# A minibinder against 2-amino-4-hydroxy-6-hydroxymethyldihydropteridine pyrophosphokinase

The target is 2-amino-4-hydroxy-6-hydroxymethyldihydropteridine pyrophosphokinase from Alphaproteobacteria.

Target sequence: MKYLFSLGSNLFDRISYLSQAVNKLAFLKELKISSVYETKALLLEGYNPEWDKDFLNLCLSGFSDLDPFRMLGVCKQIEADLGRDLATPRWSPRVIDIDILLADNYIINDNKINIPHPGMLEREFVLVPACEIEANLIHPITNKPLHYALKKLHLNQISKVKKTKLELING

Starting binder: MTEEEKKQKEYFKFIIKHLTLKDMRKIYKLGKKTKGEKNEDLLLEVKLENGNIIIFPLKNFRKFLKVLKEEKPDVDFEKLAKQ

Predicted complex (target, then binder):
Amino acid sequence: MKYLFSLGSNLFDRISYLSQAVNKLAFLKELKISSVYETKALLLEGYNPEWDKDFLNLCLSGFSDLDPFRMLGVCKQIEADLGRDLATPRWSPRVIDIDILLADNYIINDNKINIPHPGMLEREFVLVPACEIEANLIHPITNKPLHYALKKLHLNQISKVKKTKLELING
Amino acid sequence: MTEEEKKQKEYFKFIIKHLTLKDMRKIYKLGKKTKGEKNEDLLLEVKLENGNIIIFPLKNFRKFLKVLKEEKPDVDFEKLAKQ
């Protein structure tokens, strides 16, 4: 089953957390990893002034025999592991966000998982890195390639996402 | 209606916009077949005409079916299911 993921980090050493998350997903076959992109936190919908830093985002794709519910479990475990040492009784930092965007041609609505990810078609910080590696991948609801959604989005707004020169740390 | 329910309803409307009549027939028939089922967490699977696969727990499937009927008032689902 082919998966497409979105990874984001806005706390502490963001490139280190992205690198660790990518390494924990390296069991995927035919792995593709986008460049790292940056978005100003104040430009994001639902901006929270308590956010520490601007967001770094990337997309990752690959193949696995895991079903989407088991793959969600893997993603949740990675998110939990990558922040454990920073937790206090009152606060547990979320240093990494891992979203399953697509899982082949599946349309899943459940209280734990929604595939295709419901916000992906309107989020530049998802579509830009996704189109770098998977521009021709078909969205199972629209039946159109992801690059179509990115073009449509850019007709209506100025780009807010910048490609960085940051490189992931091999681990 | 909660914000999450509003988002779910809009997501269902988005899916419904792209369904064929054959898809709607399958969905409605599955709704009839599962009418008496009490396990609301039961995962239902519907293979669409284009090969895409919907997987919803029964409670979400029932909500989806309700939205389908609201969004397609011109479709006679009872007649469609008998074909």

All structures and binding outcomes described here are computed predictions, not measurements.

## The first helix and the end of the second strand

The first candidate combines F14Q, E40P, E45P and P57S, and ranks lower than its parent, the starting binder. F14, in the binder's first helix, covers the target's L121, I141 and T142, whereas glutamine only grazes I141. Positions 40 and 45 make no lasting target contact before or after, and S57 adds a backbone hydrogen bond with the target's N109. Uncovering a largely nonpolar patch is a plausible cost, as is putting proline into the binder's first strand at position 45, but the effects cannot be separated.

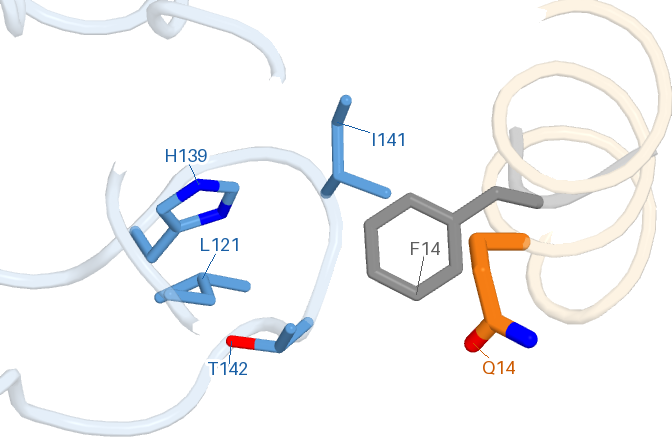
F14Q beside target residues L121, H139, I141 and T142, with the old side chain gray, the new one orange and the target's residues blue. Throughout, dashed lines are the polar contacts of just the one model drawn; only those that persist from model to model count as bonds in the text.

P57S alone is predicted to be tolerated, ranking level with the parent. In the binder's second strand, P57 rests against the target's D110. Serine gives up that contact but has the backbone NH that proline lacks, and it pairs with the backbone of the target's N109. Other contacts shift too, including the loss of a hydrogen bond from the binder's Q8 to N109, so gains and losses may cancel. The parent is retained.

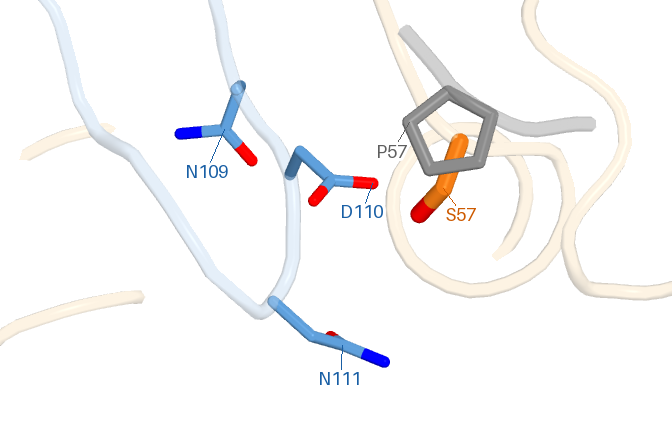
P57S with target residues N109, D110 and N111.

F56Q, one position earlier in the strand, is a predicted gain. Phenylalanine lies against the target's I108 and N109. Glutamine lets go of I108 but stays against N109 and hydrogen-bonds to it, while the binder's Q8 and N60 each lose a hydrogen bond to that residue. An amide can donate and accept hydrogen bonds, so it probably suits this asparagine better than an aromatic ring does. This candidate becomes the parent.

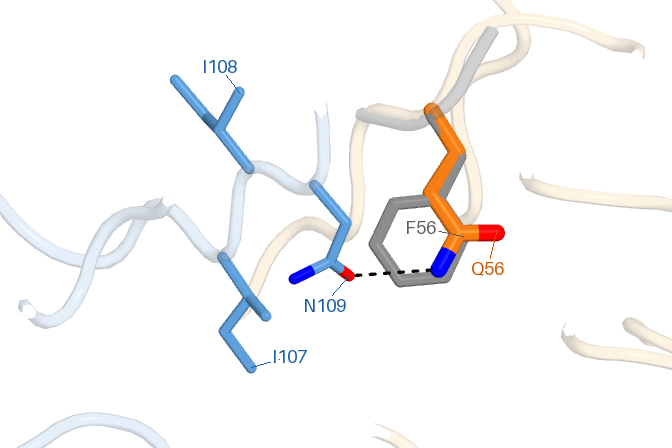
F56Q with target residues I107, I108 and N109.

With Q56 in place, P57S again leaves the ranking essentially unchanged. The same exchange occurs: contact with the target's D110 gives way to backbone pairing with N109. The two arrangements appear about equally useful, and proline stays.

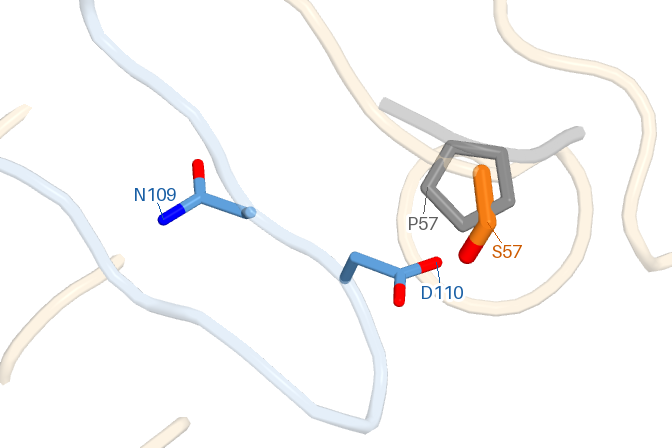
P57S with target residues N109 and D110.

Q8M, in the first helix, is also predicted to be tolerated, with no gain. In this parent Q8 only brushes the target's N111, and methionine finds no consistent partner. The position seems peripheral, and the substitution is not kept.

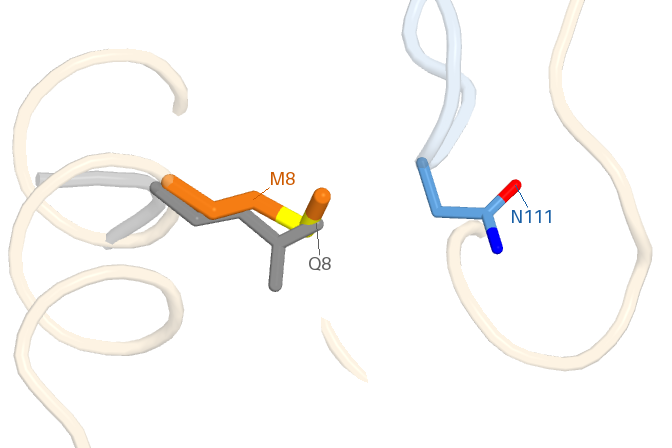
Q8M with target residue N111.

## The start of the second strand and the second helix

The candidate carrying I53T ranks far lower. The binder's I53 pairs through its backbone with the target's N105 and I107 and lies against Y106. Threonine keeps the Y106 contact and the I107 pairing, but the bond to N105 disappears. Both side chains are branched and suit a strand, yet threonine is smaller and carries a hydroxyl. Poorer nonpolar cover for the tyrosine ring may loosen this end of the strand pairing.

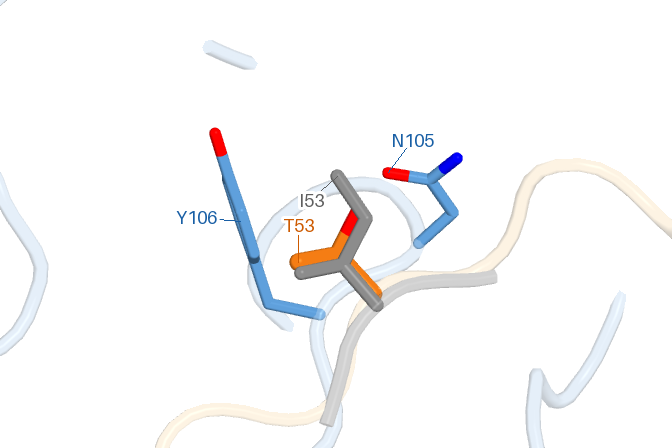
I53T with target residues N105 and Y106.

N52H is predicted to be severely damaging. The binder's N52 nestles against the target's P140 and hydrogen-bonds to both its backbone and N143. With histidine, the model cannot place the binder reliably, so there are no new contacts to interpret. The bulkier ring probably cannot reproduce the geometry of the compact amide.

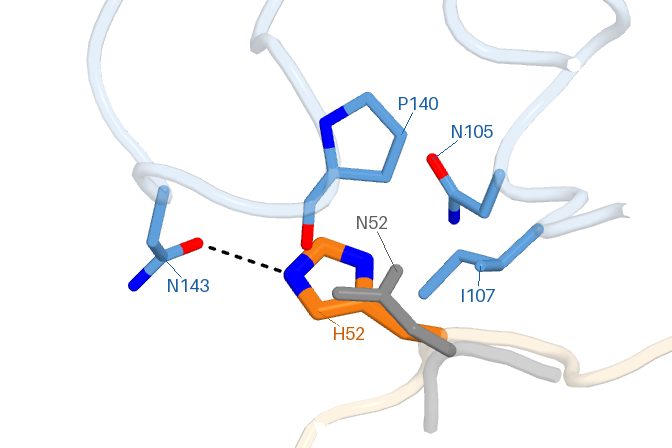
N52H with target residues N105, I107, P140 and N143.

M24Y, in the binder's second helix, gives a better predicted binder and is carried forward. Neither methionine nor tyrosine holds a contact with the target, so the interface does not explain the gain. An effect on the binder's own fold is possible.

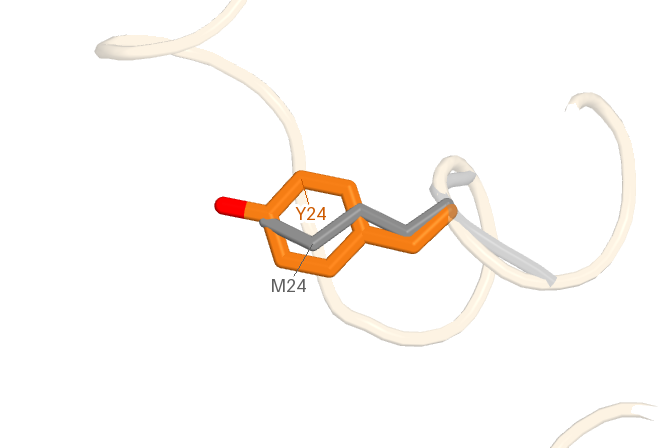
M24Y, with no target residue near enough to be drawn.

On the parent that now contains Y24, I53T is once more a large predicted loss. Where isoleucine meets the target's Y106 and pairs with N105 and I107, threonine this time yields no dependable binding arrangement. The agreement between backgrounds supports a need for nonpolar bulk at position 53.

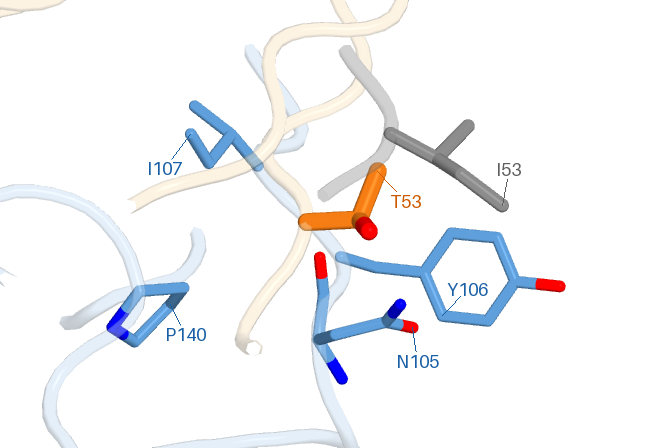
I53T, laid onto the parent's pose, with target residues N105, Y106, I107 and P140.

## The helices and strands around the target's I107 and N109

Together, F12R, I15M, L43A and I55V make the binder far less likely to bind, by the model. In the parent, F12 meets the target's N109, I15 covers I107 and I141, and L43 skims F69. The binder's I55 lies against Y106 while its backbone pairs with I107 and N109. The candidate has no trustworthy docked structure. Shrinking two nonpolar side chains, making another more flexible and introducing a charge could all disturb the fit, but no single substitution can be blamed.

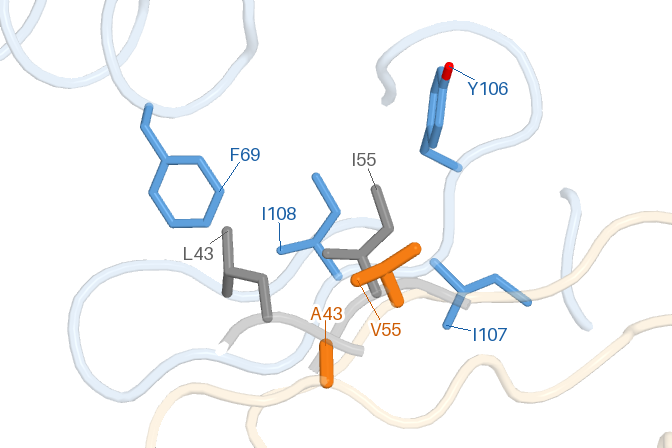
I55V and L43A, laid onto the parent's pose, with target residues F69, Y106, I107 and I108.

The combination of Q8G, F12M, P57E and K59F ranks far below the parent. The binder's Q8 and K59 lie at the fringe near the target's N111, F12 touches N109, and P57 touches D110. After substitution, the binder's placement is uncertain. Glutamate near D110 could be repelled, and glycine could weaken the first helix. This candidate and the previous one both replace F12, which is suggestive but does not isolate its role.

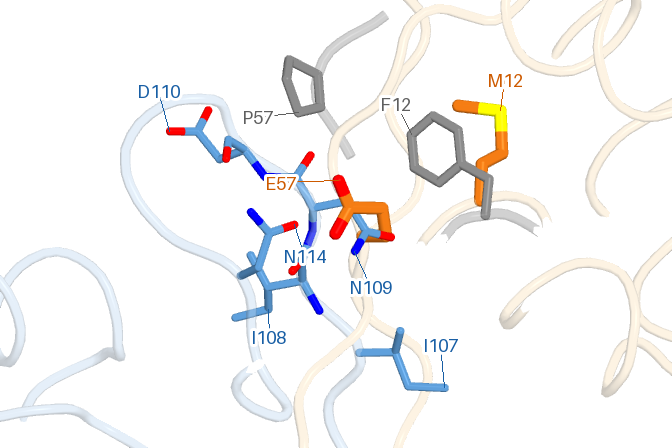
P57E and F12M, laid onto the parent's pose, with target residues I107, I108, N109, D110 and N114.

K69L, in the binder's third helix, brings a large predicted loss. The lysine has no persistent target contact, yet with leucine the model no longer settles on a complex. Contacts offer no explanation, though exchanging a charge for a nonpolar group might affect the binder's fold.

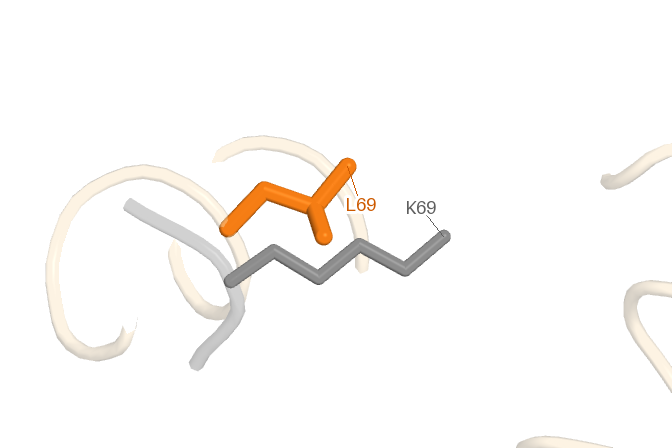
K69L, laid onto the parent's pose, with no target residue near enough to be drawn.

Y11N makes a much poorer predicted binder. From the first helix, Y11 spreads across the target's N114, P118 and I141 and hydrogen-bonds to the backbone of P116. Asparagine makes only glancing contact with N109, N114 and P118. It is probably too short to supply either the ring's broad surface or the hydrogen bond at its tip.

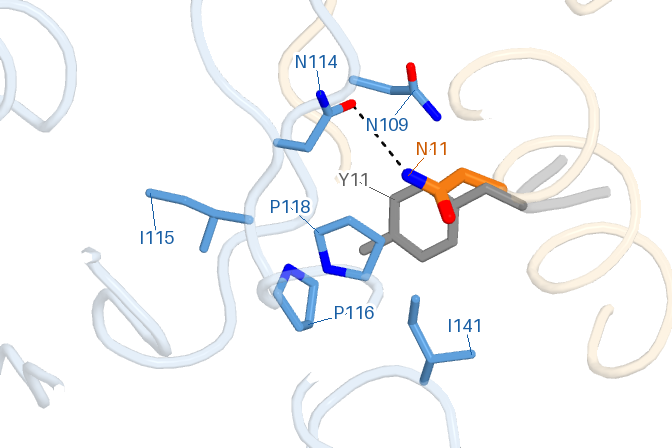
Y11N with target residues N109, N114, I115, P116, P118 and I141.

## The binder's two strands and nearby positions

The candidate with T34V, E40P, I54L and P57S ranks higher and becomes the parent. Position 34, in the second helix, and position 40, in a loop, remain without stable target contacts. Leucine at 54 lies against the target's I107 as isoleucine does, S57 again trades D110 contact for backbone pairing with N109, and the binder's L43 settles against F69. Since P57S alone is neutral in earlier parents, the gain probably involves the other substitutions or their combination. E40P also appears in the lower-ranking first candidate, so its own value is unresolved.

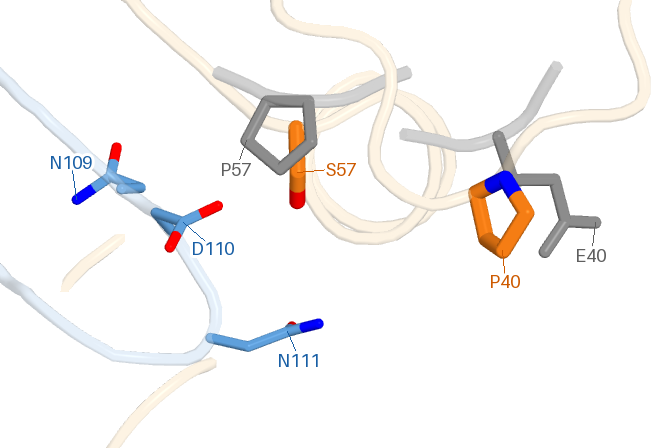
P57S and E40P with target residues N109, D110 and N111.

L48M, in the first strand, is a predicted loss and is dropped. Leucine only just reaches the target's I107. Methionine makes fuller contact with it, but the binder's H18 loses its contact with T142. The longer side chain may disturb neighbouring packing, a reminder that an added contact need not improve a design.

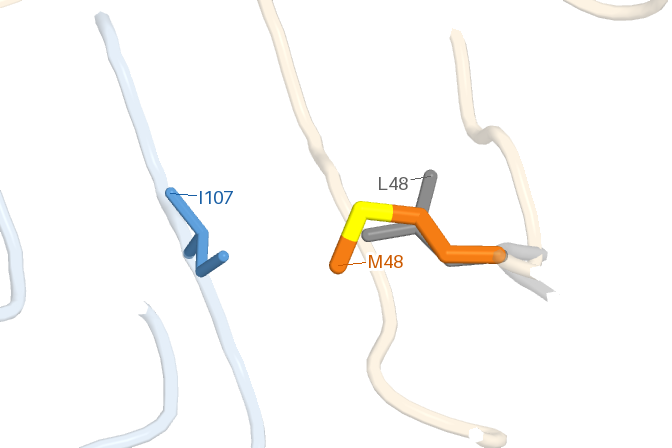
L48M with target residue I107.

## What the target asks of a binder

The best design carries M24Y, T34V, E40P, I54L, F56Q and P57S. It ranks far higher than the starting binder, and its interface is predicted with confidence.

Final binder: MTEEEKKQKEYFKFIIKHLTLKDYRKIYKLGKKVKGEKNPDLLLEVKLENGNILIQSLKNFRKFLKVLKEEKPDVDFEKLAKQ

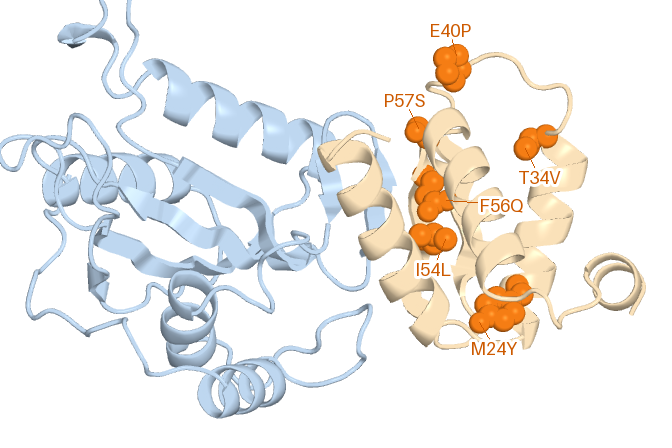
The final complex, with the target pale blue, the binder pale orange and the side chains that differ from the start shown as orange spheres.

The predictions favor a binder strand that pairs with the target's backbone at N105, I107 and N109. Along it, they favor a compact amide at binder position 52 for the target's P140 and N143, and isoleucine at 53 against Y106. Nonpolar residues at 54 and 55 accompany that pairing, though neither position is tested alone. Glutamine is preferred to phenylalanine at 56, facing the target's N109, while either proline or serine serves at 57.

The binder's first helix supplies the other main contact surface. The clearest preference is for tyrosine at 11, long enough to cover the target's P118 and I141 and reach the backbone of P116. The best design also retains F12 beside the target's N109, and F14 and I15 around I141, although the evidence for these comes only from combined substitutions.

The model disfavors a short polar residue at binder position 11, methionine at 48, histidine at 52 and threonine at 53. Positions away from the target also need care: the predictions favor tyrosine over methionine at 24 and lysine over leucine at 69, for reasons the contacts do not reveal.